Editing a nanobody against the hydrolase TatD

The target is the hydrolase TatD from Sutterellaceae, possibly a single domain of it: MTGMRLFDSHCHINSKEFDEDREEVIARMKESGLTGAVVIGCEDPELKPLRALLSQHPGYLWGAWALHPEYQDVDHEPTVEEICSANADPNFVAVGETGLDYYWHKPPCPWQVERFLRHIEAAKRLGKPLIIHARDAESEAVDILKSENAGETGFVLHCFSSTAEVAKKALDAGGMIGINGNMTFKRSVAIQDACAAIPMDRILAETDCPYLAPVPKRGRRNEPSFVAYTVAKIAALHQIAAEEAARMTEANARRFFRLPPPVSGE

The starting nanobody, numbered sequentially along its chain: QVQLVETGGGLVQPGGSLKLSCAASGSTFSIYVMGWYRQAPGKQRELVATMSTFSGIKSEDSVKGRFTISRDNAKNTVYLQMNSLKPEDTAVYYCNAAGDVDRDYDYWGQGTQVTVSS

A model of the two together, with the target as the first chain:
Amino acid sequence: MTGMRLFDSHCHINSKEFDEDREEVIARMKESGLTGAVVIGCEDPELKPLRALLSQHPGYLWGAWALHPEYQDVDHEPTVEEICSANADPNFVAVGETGLDYYWHKPPCPWQVERFLRHIEAAKRLGKPLIIHARDAESEAVDILKSENAGETGFVLHCFSSTAEVAKKALDAGGMIGINGNMTFKRSVAIQDACAAIPMDRILAETDCPYLAPVPKRGRRNEPSFVAYTVAKIAALHQIAAEEAARMTEANARRFFRLPPPVSGE
Amino acid sequence: QVQLVETGGGLVQPGGSLKLSCAASGSTFSIYVMGWYRQAPGKQRELVATMSTFSGIKSEDSVKGRFTISRDNAKNTVYLQMNSLKPEDTAVYYCNAAGDVDRDYDYWGQGTQVTVSS
């Protein structure tokens, strides 16, 4: 037995950084005990290749699509109907990555809020949860999610980089918290304190690969198999065994994304 | 492991232009937030401009409209186009590659001198 049962709740293995070795990366996922991953598309040109990748790995790779909040001045803002159509296939298990980014775009950003609201409406129509990007905007993003009742179908604050107080606000609104490799960094004391305070059943483990490789893999291209290092740190902060934290976060992901149980290997 | 080498510095008159280049090697370039910092004599190193892995650009107010950051991922290079240079822009300019929000694990070049004087 490998002893580890893992899930990467947020990755970009569809990105060009993996074009030369994507199949080897997926092989390492399976060898490391990953039972699946959610692969994220962030703009229109990614959608067709994302669908192709998911179809090559049925029951193992799942998808989500949205127009990322960082993209300003796009040629076409997707309508609610277009977002629904993009995510309609059962292999698409969430609407995301959507939300607010006030780090790269100084507020006010009404175009981000309008885009965010369209994605929230699409998720409601589909009955699918949301994957949320929030940077220097976490409190406002949660306020919008709460006012839209997004906790009913579910949402996750992906790549959490804030405080325990912000995490509590999101949890109180019915959200989940996405913990990735940045939490393992020496300077990430506030994120580590928040992680320790979040109940284990509200944590999703993720990589956000190719970005933000966890300790001790810093400086390398991140990949989904490295989620094991983030899970080990989660386990240490919660004072539980790494195998237990892996099982719990994998189960959290399957519940949140409404995934079927893993085929065989029970 | 990213290695960064800056070029393009020099002596220029006020109102002049320079284009700095920073060549990166040793790792996947596109996964880093790339930035330019500067340090004038007797001052702390300060941000000039930074560029996200996506499309975000952030510049200090004092250089907005005059300095433009750009990147060419195919050449593993980040640029700083500096126009309308002022004596106050005199500094050593450093290239930085960082894992976004986490200044805890980043890479620095050796720096290139920019001197703006008559």

All structures and outcomes here came from prediction, and none was measured.

The first step was T53V in CDR2, where the threonine lay against target Y211. The design ranked worse than its parent, the starting nanobody. Valine kept that contact, but binder F54 came away from Y211, and binder S55 lost its hold on the target's E70 backbone and Y71. Binder D100 also ended up near the like-charged target E70. Replacing the hydroxyl with a methyl apparently unsettled the neighbouring residues in this version of the loop.

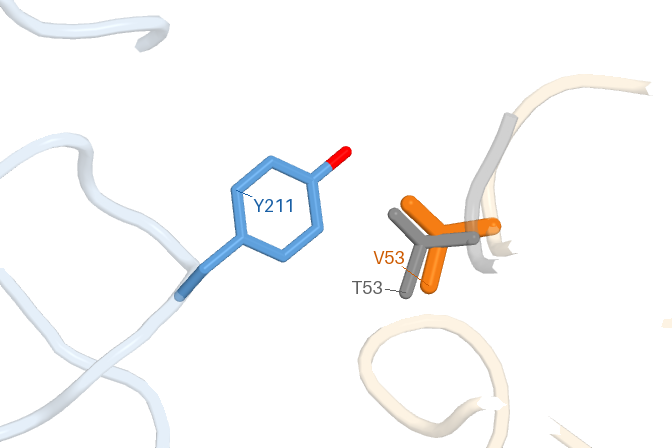
T53V beside target Y211, with the old side chain in gray, the new one in orange and the target in blue. These views use one predicted model apiece and draw its polar contacts as dashes; the text goes by what most predictions agree on, which may be fewer bonds.

Step two was F54R/I57Y, both in CDR2. The phenylalanine had nestled among target C42, H68, E70, Y71 and Y211, while the isoleucine only grazed target W104. This pair ranked better and became the parent. R54 kept the contacts with H68, E70 and Y71, and Y57 remained marginal. A positive side chain plausibly suits the surroundings of an acid like E70, although the edits came together and neither can take sole credit.

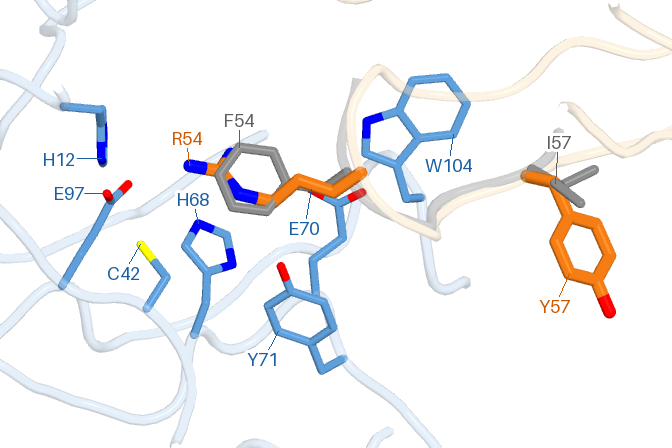
F54R/I57Y with target H12, C42, H68, E70, Y71, E97 and W104.

Next came I31Y/T53I. In CDR1, I31 had rested on target P210 and Y211, and T53 also touched Y211. The result ranked worse. Y31 added contact with target E17 and a hydrogen bond to the P210 backbone, I53 stayed on Y211, and binder S55 found the backbone of target Q72. However, binder Y32 lost its hydrogen bond to the target G219 backbone, and the backbones of binder S55 and G56 let go of target E70. The larger side chains may have nudged both loops out of place.

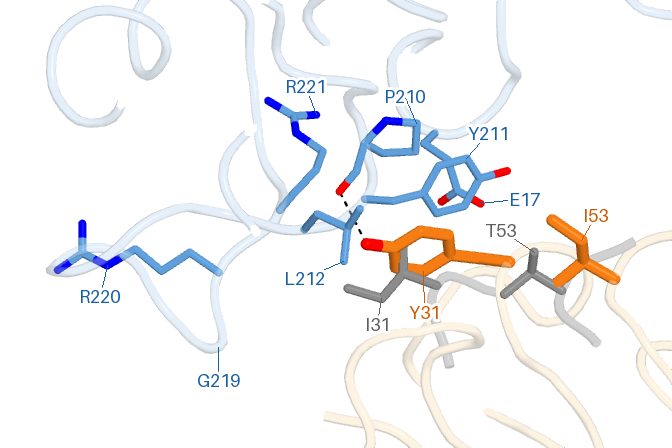
I31Y/T53I with target E17, P210, Y211 and nearby residues.

Step four, I31S/T53I, replaced the same residues on the target's P210 and Y211 patch, this time with a small polar one at 31. It too ranked worse. S31 hydrogen-bonded to target E17 and touched Y211 but left P210, and binder D100 drew close to target E70. The same bonds to G219 and E70 vanished as in step three. That casts suspicion on the shared isoleucine, though it was never tested alone.

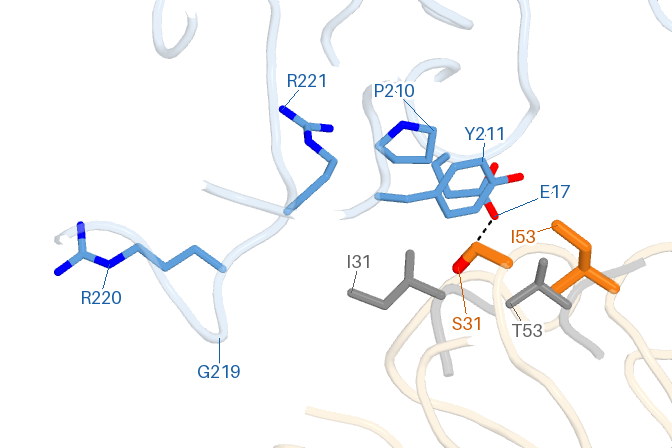
I31S/T53I with target E17, P210, Y211 and G219 to R221.

S52L changed a CDR2 serine that hydrogen-bonded to target E70 and sat against target W104. The design ranked far worse, and no reliable bound arrangement was predicted, so there were no new contacts to inspect. Leucine cannot donate a side-chain hydrogen bond, and it was probably too bulky for the space between the glutamate and the tryptophan.

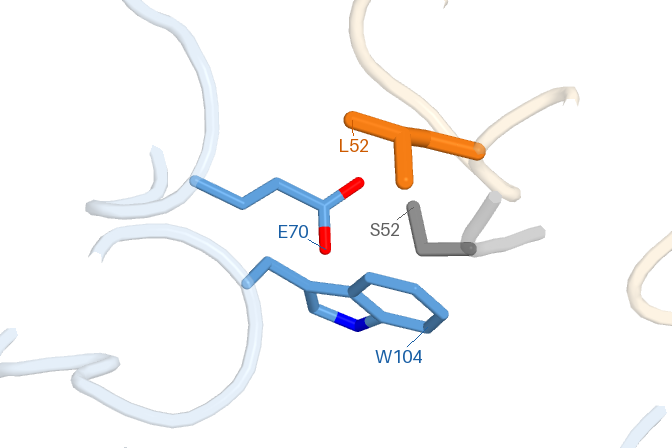
S52L with target E70 and W104.

Step six returned to T53V, now on the parent carrying R54 and Y57, where the threonine still touched target Y211. This time it ranked better and was kept. Valine stayed on Y211, and the only other change was the loss of a hydrogen bond from the binder D100 backbone to target R135. The contacts do not explain the gain, but S55 was not dislodged as in step one. A nonpolar group may suit the tyrosine ring provided the rest of the loop can accommodate it.

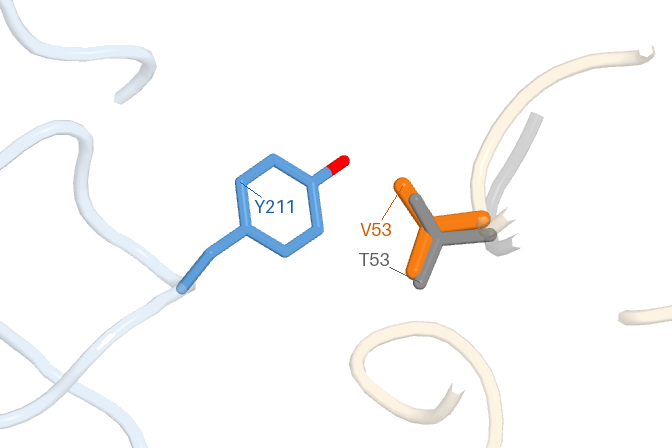
T53V next to target Y211.

Step seven combined K58S/D102M. The CDR2 lysine had lain along target Y103 and W104 and hydrogen-bonded to the Y103 backbone, while the CDR3 aspartate touched target F185. The ranking was about the same, so the parent stayed. Both new residues only brushed the target, and binder S30 stopped packing on target E17. Meanwhile binder D100 gained contact with target L212, and binder V101 with target Y103 and W104, which may have offset the losses.

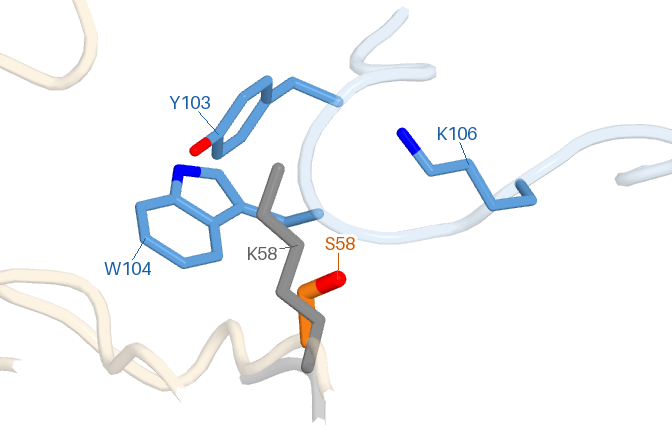
K58S with target Y103, W104 and K106.

S52Y/K58I then replaced both the serine that bonded to target E70 and the lysine lying on target Y103 and W104. It ranked far worse, with no dependable model of the complex. Since leucine at 52 had done the same alone, and losing the lysine had been tolerated in step seven, crowding by the tyrosine is the likelier cause. A contribution from I58 cannot be excluded.

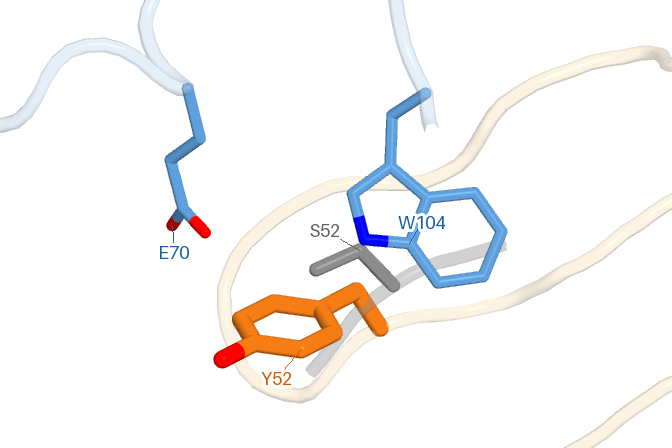
S52Y with target E70 and W104.

Step nine was V101Y in CDR3, where the valine touched only target L212. The edit ranked better and was carried forward. Tyrosine kept L212 and extended to target R135, C159 and S161, while binder Y105 gained a hydrogen bond to the target R218 backbone. The ring seems to have filled space that valine could not reach, and an aromatic with a polar tip suits such a mix of greasy and polar neighbours.

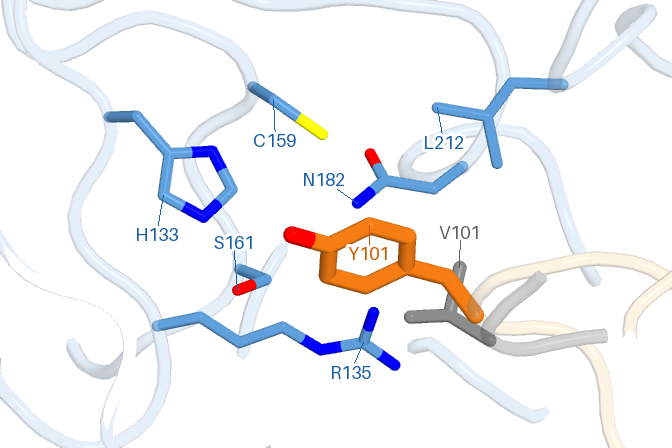
V101Y with target H133, R135, C159, S161, N182 and L212.

G56R put a side chain on the CDR2 glycine whose backbone hydrogen-bonded to target E70. Against the new parent, it ranked worse. The arginine reached target W104 and H105 and hydrogen-bonded to the histidine, but the E70 bond went. Binder S55 also lost target E70 and Y71, and binder R54 lost a salt bridge it made with target E97 in the parent. Glycine probably permits a turn that other residues distort.

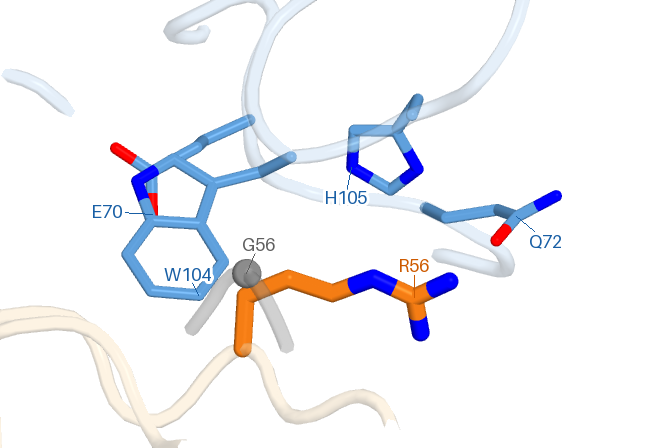
G56R with target E70, Q72, W104 and H105.

Step eleven was I31T/D102Y. I31 had packed on target P210 and Y211, and in this parent D102 both touched target F185 and formed a salt bridge with target R218. The pair ranked far worse. T31 kept the isoleucine's contacts, but Y102 only skimmed the surface. Binder D104 took over the salt bridge, yet binder Y32 and Y105 lost their hydrogen bonds to the target backbone at G219 and R218. Loosening the grip on that loop may explain the drop, but either edit could be responsible, and methionine at 102 had been tolerated in an earlier background.

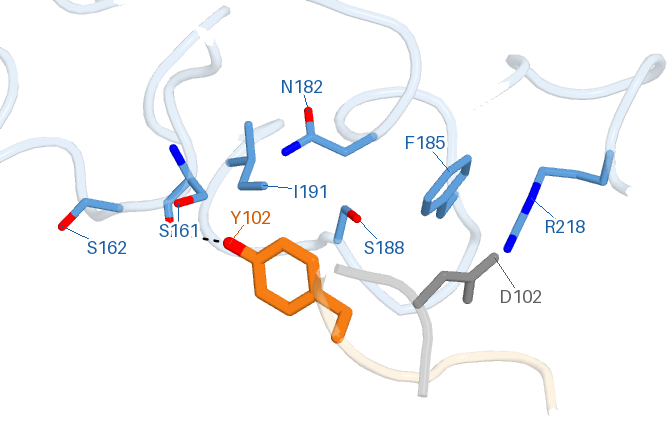
D102Y with target S161, N182, F185, R218 and nearby residues.

R54G/G56N followed. The arginine had lain on target H68, E70 and Y71 and paired with target E97, and the glycine backbone had bonded to E70. This design ranked worse. G54 made no consistent contact, while N56 touched target W104 and hydrogen-bonded to target H105. Binder S52 and S55 lost their bonds to E70, and S55 also left Y71. As in step ten, reaching H105 apparently did not make up for releasing E70, though the missing arginine may have mattered as well.

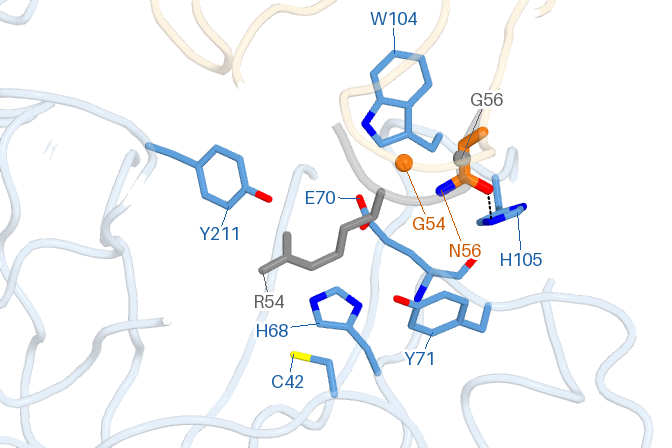
R54G/G56N with target H68, E70, Y71, W104, H105 and nearby residues.

Step thirteen was I31Y/Y105W. I31 sat on target P210 and Y211, while Y105 in CDR3 lay on target R218 and G219 and hydrogen-bonded to the R218 backbone. The outcome was a worse ranking. Y31 kept the old contacts and added target R220 and R221, including a hydrogen bond to the R221 backbone. W105 preserved the packing but not the bond to R218. The tyrosine hydroxyl at 105 may have been worth more than the added surface, but the two effects cannot be separated.

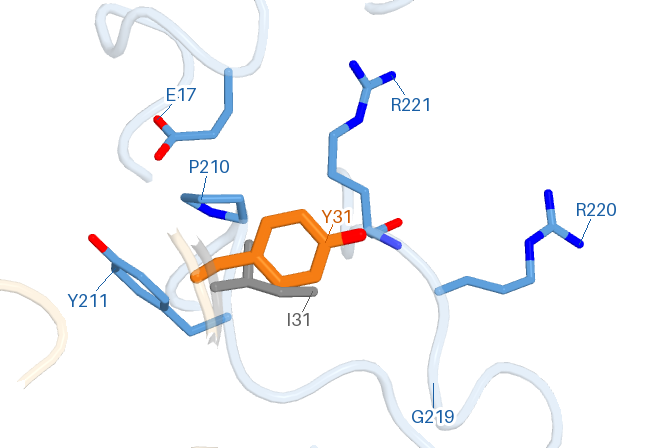
I31Y with target E17, P210, Y211 and G219 to R221.

G56Y tried an aromatic ring at the glycine that bonded to target E70 through its backbone. It ranked worse. Y56 packed on target E70, W104 and H105 without that bond, binder S55 again lost E70 and Y71, and binder K58 stopped packing on target Y103. Charged, polar and aromatic replacements had now all displaced S55, which points to the shape of the turn as the likely issue.

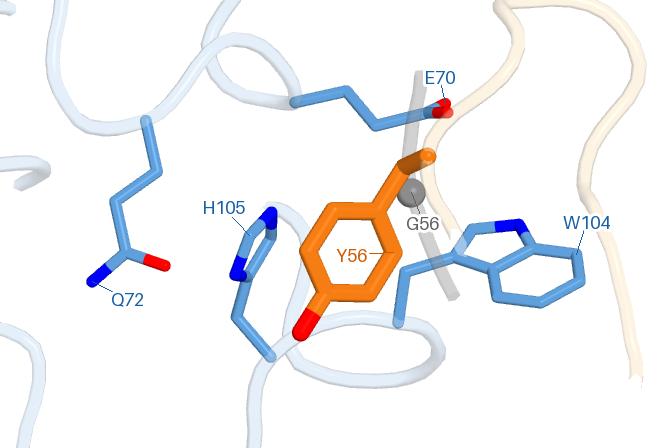
G56Y with target E70, Q72, W104 and H105.

Y32S/Y105R removed the tyrosines that hydrogen-bonded to the target backbone, Y32 at G219 and Y105 at R218, the latter also packing on both residues. The design ranked far worse, and the prediction gave no trustworthy placement on the target. Serine was probably too short to reach G219, and an arginine would have faced a loop already rich in arginines. Either could have been enough.

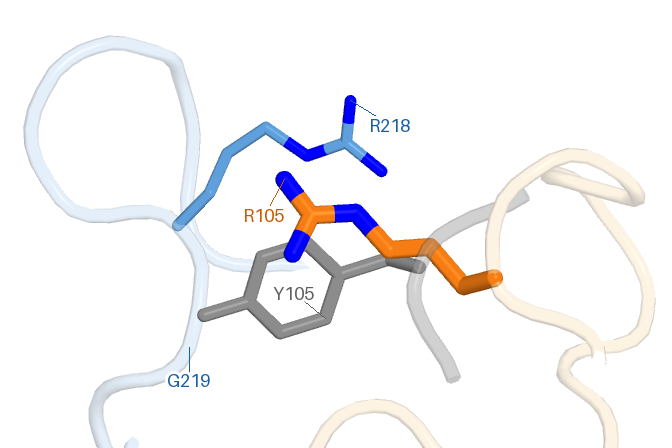
Y105R with target R218 and G219.

Y32T changed only the CDR1 tyrosine that bonded to the target G219 backbone. It also ranked far worse. The threonine touched target Y211 instead, and binder F29 moved onto target R220 and R221. Binder S30 lost its hydrogen bond to target E17, binder I31 left P210 and Y211, and binder D100 approached target E70. The long tyrosine seems to have held all of CDR1 in position, which a short hydroxyl-bearing residue could not do.

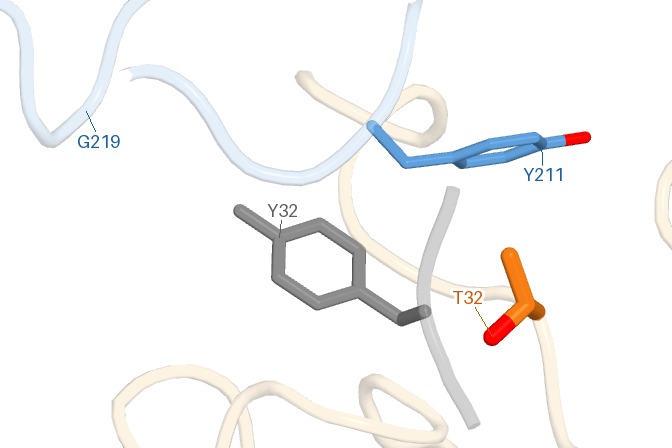
Y32T with target Y211 and G219.

The best design was the one from step nine, carrying T53V/F54R/I57Y/V101Y. It ranked far better than the start and had a confidently predicted interface: QVQLVETGGGLVQPGGSLKLSCAASGSTFSIYVMGWYRQAPGKQRELVATMSVRSGYKSEDSVKGRFTISRDNAKNTVYLQMNSLKPEDTAVYYCNAAGDYDRDYDYWGQGTQVTVSS

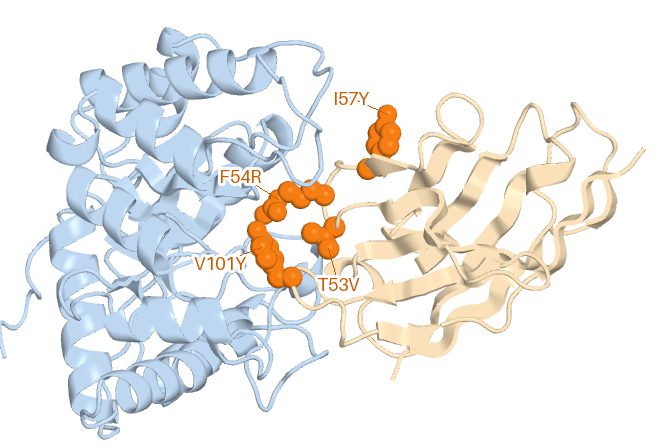
The final complex, with the target in pale blue, the binder in pale orange and the side chains changed from the start as orange spheres.

For this target, the predictions favor a CDR2 that stays close to target E70, Y71 and W104. That means a small hydrogen-bond donor at binder 52, S55 in place and glycine at 56. Arginine at 54, which arrived together with Y57, can pair with target E97, and valine at 53 was favored against target Y211 only in that background.

In CDR1 and CDR3, the predictions favor tyrosines at binder 32 and 105 to reach the backbone of target G219 and R218, and another at 101 to fill the space by target R135, C159, S161 and L212. Isoleucine at 31 suited target P210 and Y211, although its replacements were only tested alongside other edits. Binder D100, D102 and D104 complemented target R135, R218 and R187 in the final model.

The things to avoid are bulk at binder 52, a side chain at 56 and a short residue at 32. New contacts generally did not improve the ranking when they came at the cost of the hydrogen bonds to target E70 or to the R218 and G219 backbone.